# Rebuilding a nanobody's grip on fibrinogen-like protein A

The target is fibrinogen-like protein A from *Antedon mediterranea*, possibly just one domain of it: MRDCGDILQYNPSANGGEYVIQPGDGEPEITVYCDMREDGGWMVIQRRQDGSVDFYRNWKKYKEGFGNVNTEFWLGNEQINRLTADGEFELLIEMTDHLNVMKIARYSLFRIGTEDSNYVLTISGYTATLETKVFPASCVNGSCLSQLQWRLVRPHTRHQQ

The binder is a nanobody, numbered sequentially along its chain, and it starts as: QVQLQESGGGLVQPGGSLRLSCAASGDFDRIAAVGWYRQAPGHQRELVAVKLVAMGLIYTESVKGRFTISRDNARKMVYLQMNSLKPEDTAVYYCNALRDSFLFFFGGEYGYWGQGTQVTVSS

Here is the predicted structure of the unmutated complex.
């Protein structure tokens, strides 16, 4: 299985959680968190929810990844490069701020280059929506950010475009 | 809290070069993304370049190969080196800084902003 979309396609009853995937590049397997949604299997590459993990890290930590995929984490620039090397991924970013304002940003193309390129971003097709949800805001470590998640999906595995 | 002040703008001939500087005061060490935007009269503010601590660089297509963004943490400075300038580059240039680099991806809505420096490229 190359990604969460393949897993959901193989097992339509698959639940959200940790999965082992192989991008097909001949390198070691990657453990990812799959968000199994009505519209497809999304790989979560970043999550913030409660401030338990410090995101003020150096280049090496951002290269390798940090945190815990079940709570707060960054997957790692090397792993994201491996996941997006063919350039066929969409990026979905969901954020809820301290005022319970939910924002969604979408990019129809997202790819990160190699370390030699300084992990150059290829990104396009921006759209955004603004939603307000009734939901208690919480402040952690002087921040009122309630939730922030980044998700990747192959467009060919999305349902109900 | 971070305060930003741009400098280095001016009048330059086409093909010339300028180096913009952005001096930061306050808690710059916690800034995870720095960037430059520009706004020409009658136009919306548009992205020029962004440098993310976590990830690579982004340049708008019209400046690729001509402009270079850089960051000096020791001096609390952000720079934009502009080479091969064109009349289309004429604008007010704004320095931008974000405490959370992931907020960059919401269309430039967030962060601390400078007051701007004018760049004029005319023959």
């Amino acid at each position: 299985m190359r990604d969460c979309g393949d897993i959901l396609q193989y097992n339509p009853s698959a639940n959200g959680g940790e999965y082992v995937i192989q991008p097909g590049d001949g390198e070691p397997e990657i453990t990812v968190y799959c968000d199994m949604r009505e519209d497809g299997g999304w790989m979560v590459i970043q999550r913030r929810q409660d401030g338990s993990v410090d995101f003020y890290r150096n280049w090496k930590k951002y290269k390798e990844g940090f945190g815990n995929v079940n709570t707060e984490f960054w997957l790692g620039n090397e792993q994201i490069n491996r996941l997006t090397a063919d350039g066929e991924f969409e990026l979905l970013i969901e954020m809820t701020d301290h005022l319970n304002v939910m924002k969604i940003a979408r990019y129809s193309l997202f790819r990160i280059g190699t370390e030699d390129s300084n992990y150059v971003l290829t990104i396009s097709g921006y759209t955004a929506t603004l939603e307000t949800k009734v939901f208690p805001a919480s402040c952690v470590n002087g921040s009122c950010l309630s939730q922030l998640q980044w998700r990747l999906v192959r467009p060919h595995t999305r349902h109900q475009q | 809290q971070v305060q930003l002040q741009e400098s280095g703008g001016g009048l330059v001939q086409p093909g010339g070069s300028l180096r913009l500087s952005c001096a930061a005061s306050g808690d710059f060490d916690r800034i995870a993304a720095v960037g430059w935007y520009r706004q020409a009269p009658g136009h919306q503010r548009e992205l020029v370049a962004v440098k993310l601590v976590a990830m690579g660089l982004i340049y708008t297509e019209s400046v690729k190969g001509r402009f270079t963004i850089s960051r000096d943490n020791a001096r609390k400075m952000v720079y934009l080196q502009m080479n091969s300038l064109k009349p289309e580059d004429t604008a007010v240039y704004y320095c931008n800084a974000l405490r959370d680099s992931f907020l960059f991806f919401f269309g430039g809505e967030y962060g601390y902003w400078g007051q701007g420096t004018q760049v004029t490229v005319s023959s």

Every structure and every binding outcome here is computed, not measured, so take each as a prediction.

## L52F with F106Q

Provided L52F and F106Q are both present, the binder's hold on the target is predicted to loosen. The starting design stays as the reference.

Residue 52 is in CDR2, where Leu52 makes only slight contact with the target's Leu121, and Phe52 makes no steady contact at all. Residue 106 is in CDR3. Phe106 lies against the target's Ile93, Met95, Lys103, Ile104 and Ala105, while Gln106 keeps only Met95 and Lys103 and adds a hydrogen bond to Lys103. A polar side chain probably suits this largely greasy strand surface less well, but with two replacements together, neither can be blamed alone.

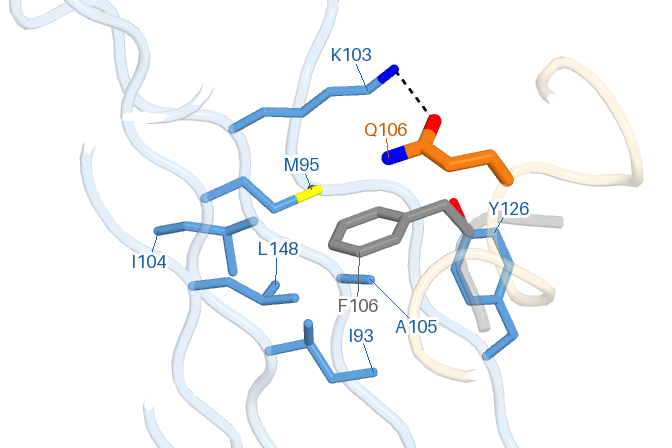
*Close-up of F106Q, with the old side chain in gray, the new one in orange and target residues in blue, including Ile93, Met95, Lys103 and Ile104. Here and below, any dashes link polar atoms that lie close in one sampled model; some don't hold up in repeat predictions, and the text doesn't count them.*

## F102W

Binding verdict for F102W in the binder, as predicted: improved. This variant becomes the reference.

Residue 102 is in CDR3. Phe102 touches the target's Gln46, Phe55, Trp74, Leu148 and Trp150. Trp102 keeps Leu148, lets the others go, and picks up Met95 and Phe135. Nearby, the binder's Glu109 loses its salt bridge with Lys103, while its Met55 reaches Phe110. The larger aromatic surface may be what helps, though the neighbors rearrange too.

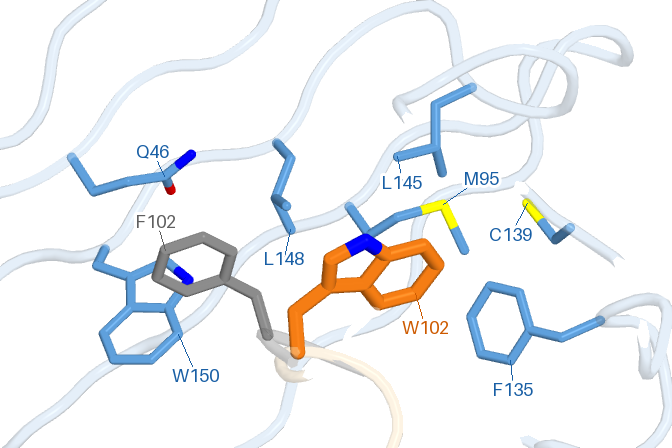
*Close-up of F102W, with target residues including Met95, Phe135, Leu148 and Trp150.*

## F105L

With F105L in place, predicted binding to the target is weaker than for the reference, which therefore stays.

Phe105, in CDR3, is surrounded by the target's Ile93, Tyr107, Leu121, Ile123 and Trp150, and its backbone hydrogen-bonds to Tyr107. Leu105 keeps that backbone bond but loses Leu121 and Ile123. The whole binder also shifts slightly. Leucine is greasy enough for this pocket, so the likely shortfall is size, or the missing aromatic ring.

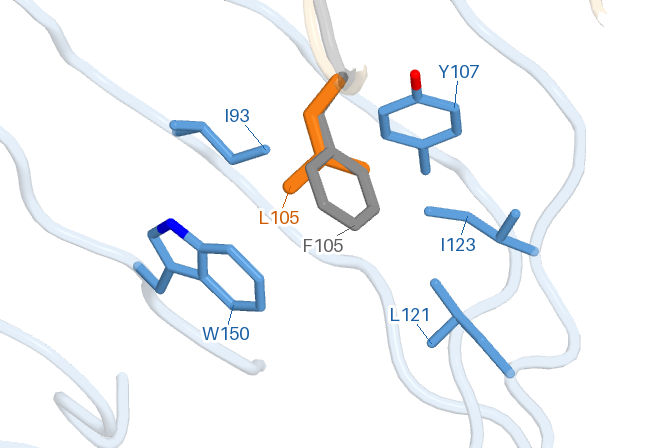
*Close-up of F105L, with target residues Ile93, Tyr107, Leu121, Ile123 and Trp150.*

## R30M

After R30M, the binder likely binds more loosely, by this prediction. The reference is unchanged.

Arg30, in CDR1, rests against Tyr56 in a loop of the target. Met30 finds no steady partner. Elsewhere, the binder's Trp102 gains Trp74, and its Leu103 and Phe106 both gain Met95, yet these gains don't appear to compensate. The simplest inference is that the long, charged arginine is useful at this edge of the site.

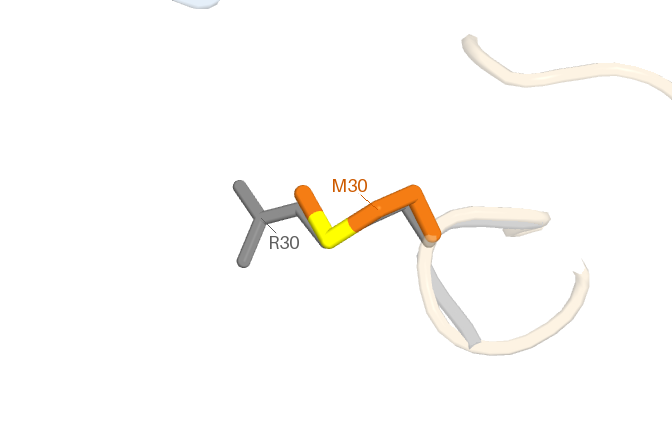
*Close-up of R30M, with the old binder laid onto the new pose and no target residue close enough to be drawn.*

## D29Q

Provided D29Q is present, the binder's hold on the target is predicted to tighten. This variant is the new reference.

Residue 29 is next door in CDR1. With aspartate there, the backbone hydrogen-bonds to the target's Tyr56; with glutamine, the model shows only a light touch on the same tyrosine. The contacts therefore don't explain the gain. Glutamine does remove a negative charge that had no charged partner on the target, which may matter.

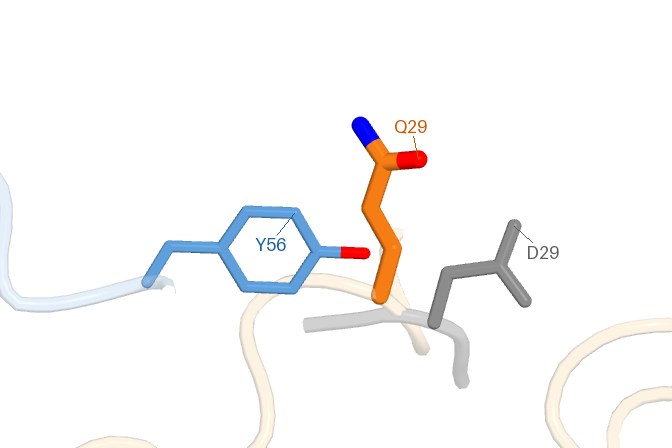
*Close-up of D29Q, with target residue Tyr56.*

## D100A

Binding verdict for D100A in the binder, as predicted: much worsened. The reference stays.

Asp100, in CDR3, forms a salt bridge with the target's Arg48. Ala100 has no charge to offer and only grazes that arginine. The pose shifts as well, and the binder's Met55 loses Phe110 and Trp150. Losing the charge pair is a plausible contributor, but the shift makes it hard to say how much it contributes.

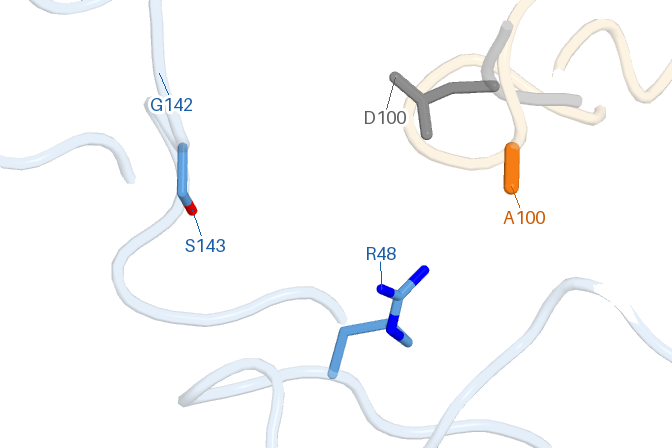
*Close-up of D100A, with target residues Arg48, Gly142 and Ser143.*

## F105Y

With F105Y in place, predicted binding to the target is far weaker than for the reference, which we keep.

This is the Phe105 pocket again. Tyr105 touches the same five residues, Ile93, Tyr107, Leu121, Ile123 and Trp150, and keeps the backbone bond to Tyr107. The direct contacts look intact, so they can't explain the size of the drop. One inference is that the added hydroxyl, a polar group, is unwelcome in mostly greasy surroundings. Asp100 also loses its salt bridge with Arg48 in this variant.

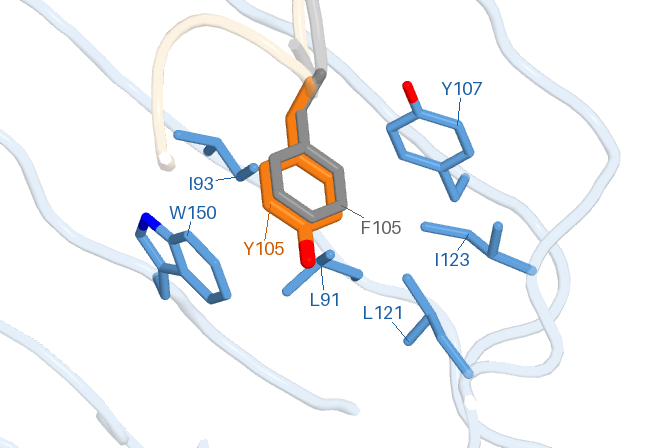
*Close-up of F105Y, with target residues including Ile93, Tyr107, Leu121, Ile123 and Trp150.*

## G56R

After G56R, the binder likely binds much more loosely, the prediction says. The reference does not change.

Gly56, in CDR2, has no side chain, and its backbone pairs with the backbone of the target's Tyr119, in a loop. Arg56 gives up that bond and leans on Asn118 instead. The pose shifts, and Met55 next door loses Phe110 and Trp150. A bulky, charged side chain probably crowds a spot where the backbone itself needs to come close.

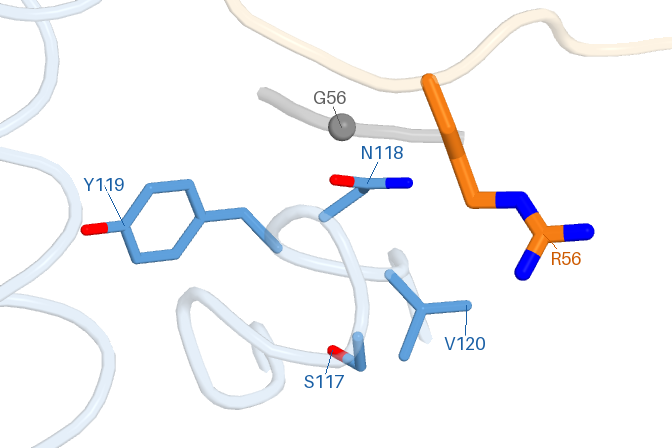
*Close-up of G56R, with target residues Ser117, Asn118, Tyr119 and Val120.*

## V53L with S101W

Provided V53L and S101W are both present, the binder's hold on the target is predicted to tighten. The pair is carried forward into the new reference.

In CDR2, Val53 touches the target's Tyr62, on a helix; Leu53 reaches both Tyr56 and Tyr62. In CDR3, Ser101 has no steady contact, whereas Trp101 lies against Tyr62, Trp74 and Trp150 and hydrogen-bonds to Tyr62. Large greasy and aromatic surface plausibly suits this aromatic patch, though this variant can't divide the credit. Notice that Asp100 loses its salt bridge with Arg48 here, so that bond is not indispensable in every context.

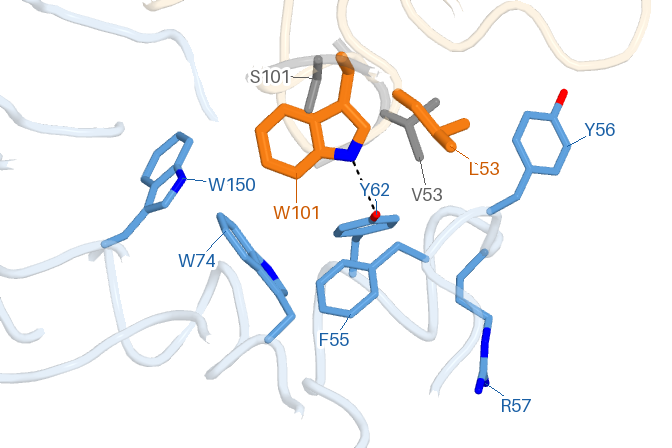
*Close-up of V53L and S101W, with target residues including Tyr56, Tyr62, Trp74 and Trp150.*

## W102F

Binding verdict for W102F in the binder, as predicted: steady. The reference keeps Trp102.

Trp102 now touches the target's Arg48, Leu148 and Trp150. Phe102 keeps the last two, exchanges Arg48 for Gln46, Phe55 and Trp74, and the Asp100 salt bridge with Arg48 returns. Earlier, tryptophan had the advantage here; now that Trp101 sits beside it, either aromatic ring seems to serve.

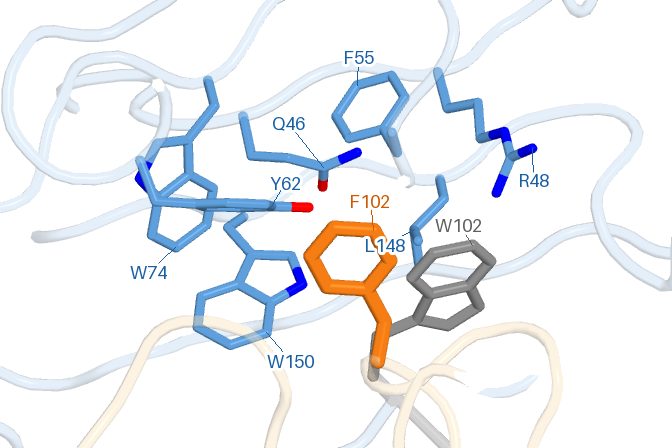
*Close-up of W102F, with target residues including Gln46, Arg48, Phe55, Trp74 and Trp150.*

## F105E

With F105E in place, predicted binding to the target is far weaker than for the reference, which stays.

Glu105 hydrogen-bonds to Tyr107 and touches Tyr107 and Tyr126, but loses Ile93, Leu121, Ile123 and Trp150. The pose shifts too. A negative charge has little to gain in a greasy pocket, which is the likely reason.

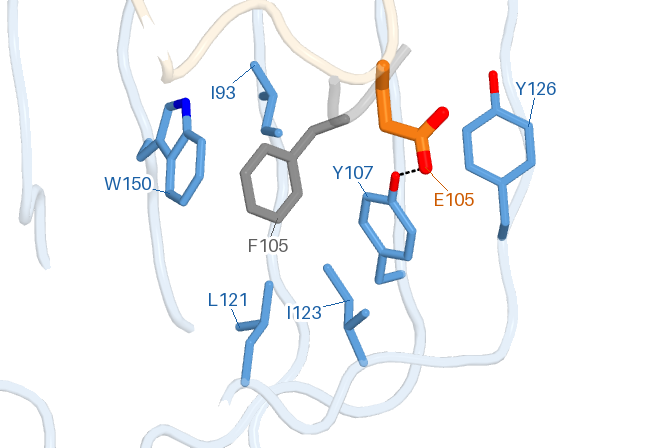
*Close-up of F105E, with target residues including Ile93, Tyr107, Leu121, Tyr126 and Trp150.*

## W101E

After W101E, the binder likely binds much more loosely, on this prediction. The reference stays.

Trp101 gives up everything it had: the hydrogen bond to Tyr62 and its contacts with Tyr62, Trp74 and Trp150. Glu101 has no steady contact. In CDR1, Arg30 also loses Tyr56 and its salt bridge with Asp54. The Asp100 salt bridge with Arg48 comes back, but evidently doesn't make up the difference. The inference is that this position needs broad aromatic surface, not charge.

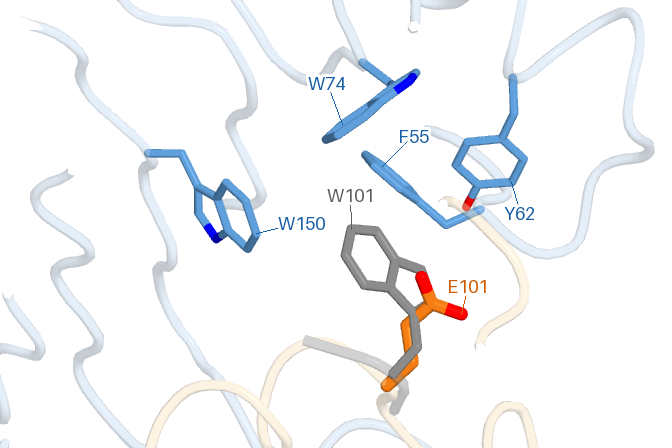
*Close-up of W101E, with target residues Phe55, Tyr62, Trp74 and Trp150.*

## A54D with D100P

Provided A54D and D100P are both present, the binder's hold on the target is predicted to loosen greatly. The reference is kept.

In CDR2, Ala54 sits against the target's Tyr62, and its backbone hydrogen-bonds to Asn77. In the variant, the binder settles in a different pose, with Asp54 near Tyr107 and Tyr126 instead. In CDR3, Asp100 had only a light touch on Asn141, Gly142 and Ser143, and Pro100 has no steady contact. With two replacements and a new pose, the contacts can't tell us which one is responsible.

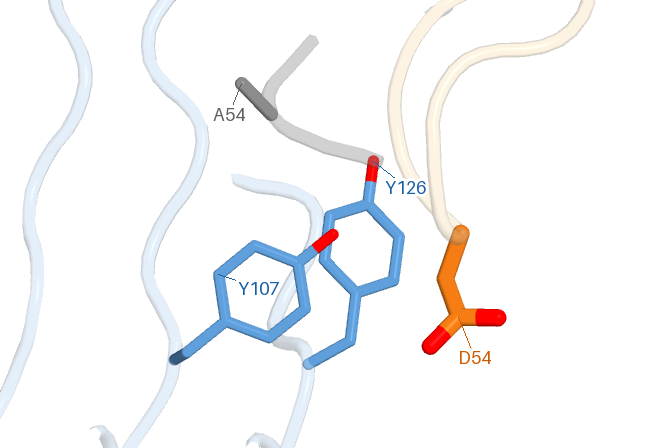
*Close-up of A54D, with the old binder laid onto the new pose and target residues Tyr107 and Tyr126.*

## L52F

Binding verdict for L52F in the binder, as predicted: worsened. The reference stays.

Here the CDR2 replacement is tested alone. Neither Leu52 nor Phe52 has a steady target contact, so any effect must be indirect. The binder's Ala32 loses Tyr56, and its Leu53 loses Tyr62. Perhaps the bulkier ring disturbs its neighbors.

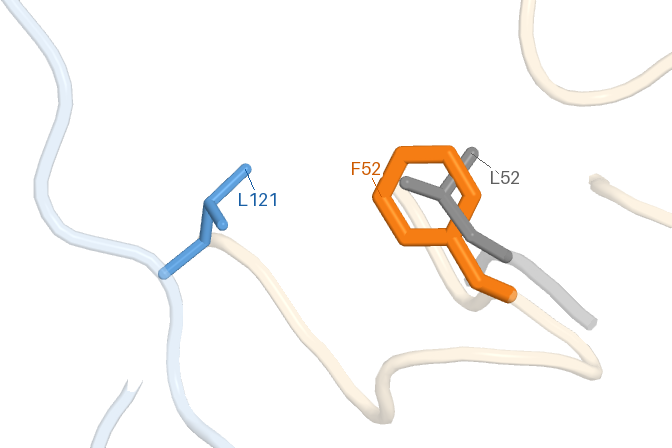
*Close-up of L52F, with target residue Leu121.*

## A54F with L103R

With A54F and L103R in place, predicted binding to the target is weaker than for the reference, which remains.

Phe54 actually adds contacts, with Arg57 and Asn58 alongside Tyr62, and keeps the backbone bond to Asn77. In CDR3, Leu103 touches Met95 and Asn141, while Arg103 only brushes Met95. Arg30 again loses Asp54 and Tyr56. A charged side chain may suit greasy Met95 poorly, but the pair can't be separated.

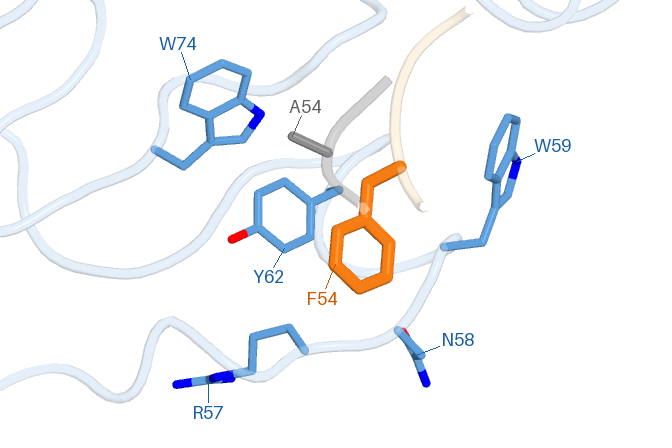
*Close-up of A54F, with target residues including Arg57, Asn58, Tyr62 and Trp74.*

## M55F

After M55F, the binder likely binds tighter, by this prediction. This variant becomes the reference.

Met55, in CDR2, touches the target's Trp74, Leu121 and Trp150. Phe55 keeps both tryptophans and exchanges Leu121 for Ile112. An aromatic ring plausibly suits a surface framed by two tryptophans.

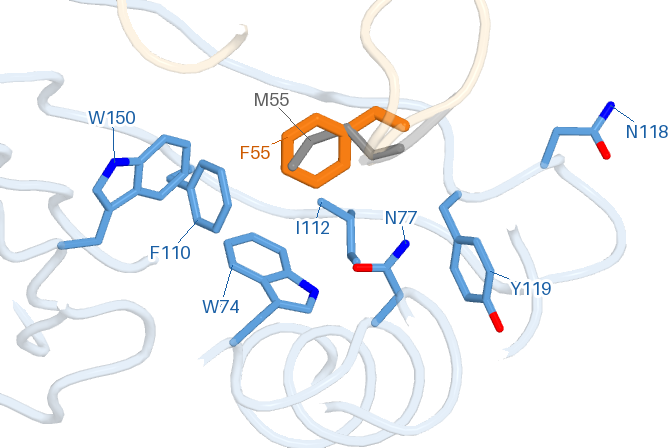
*Close-up of M55F, with target residues including Trp74, Ile112 and Trp150.*

## W102D

Provided W102D is present, the binder's hold on the target is predicted to loosen greatly. The reference stays.

Trp102 touches the target's Arg48, Phe55, Leu148 and Trp150. For Asp102, the model settles on no trustworthy pose, so there are no new contacts to read. Aspartate could in principle attract Arg48, but it is small and charged, and probably can't replace the aromatic surface.

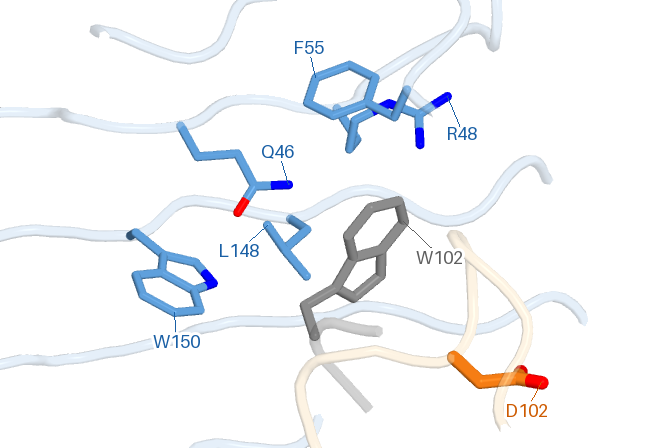
*Close-up of W102D, with the variant laid onto the earlier design's pose and target residues including Arg48, Phe55, Leu148 and Trp150.*

## The overall best

The best design is the M55F variant, which also carries D29Q, V53L, S101W and F102W. Its predicted binding is far stronger than the starting design's, and its interface is modelled with confidence.

The best design reads: QVQLQESGGGLVQPGGSLRLSCAASGDFQRIAAVGWYRQAPGHQRELVAVKLLAFGLIYTESVKGRFTISRDNARKMVYLQMNSLKPEDTAVYYCNALRDWWLFFFGGEYGYWGQGTQVTVSS

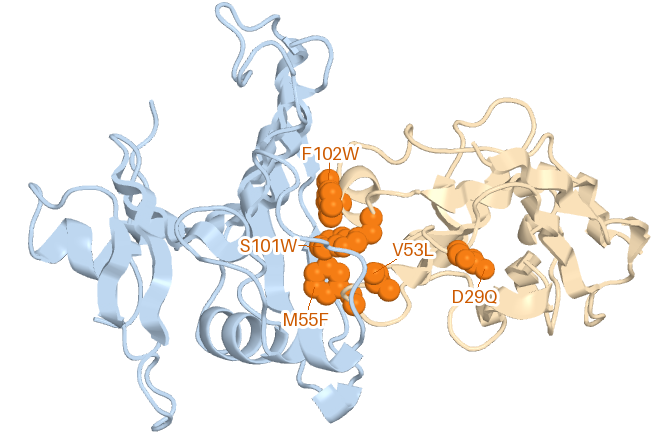
*The whole final complex, with the target in pale blue, the binder in pale orange and the side chains that differ from the start as orange spheres.*

## What this target wants from a binder

The predictions favor a greasy, aromatic core with a few polar contacts around it. Position 105 is the clearest case: keep phenylalanine, since leucine, tyrosine and glutamate all do worse. Position 102 wants an aromatic ring, tryptophan or phenylalanine depending on its neighbors, and not aspartate. Position 101 favors tryptophan over glutamate; its advantage over serine was seen only together with V53L. At 55, phenylalanine is preferred to methionine.

Around that core, keep arginine at 30, near the target's Asp54 and Tyr56, and glycine at 56, where arginine costs a great deal. Glutamine beats aspartate at 29, though the contacts don't show why. Leave leucine at 52. Asp100 is better kept than changed to alanine, even though its salt bridge comes and goes.

Some lessons stay tentative. Phe106 and Leu103 look well matched to the strand around Met95, and Ala54 to Tyr62, but their replacements were tried only in pairs. What the predictions most consistently advise against is putting charge where the target offers greasy or aromatic surface.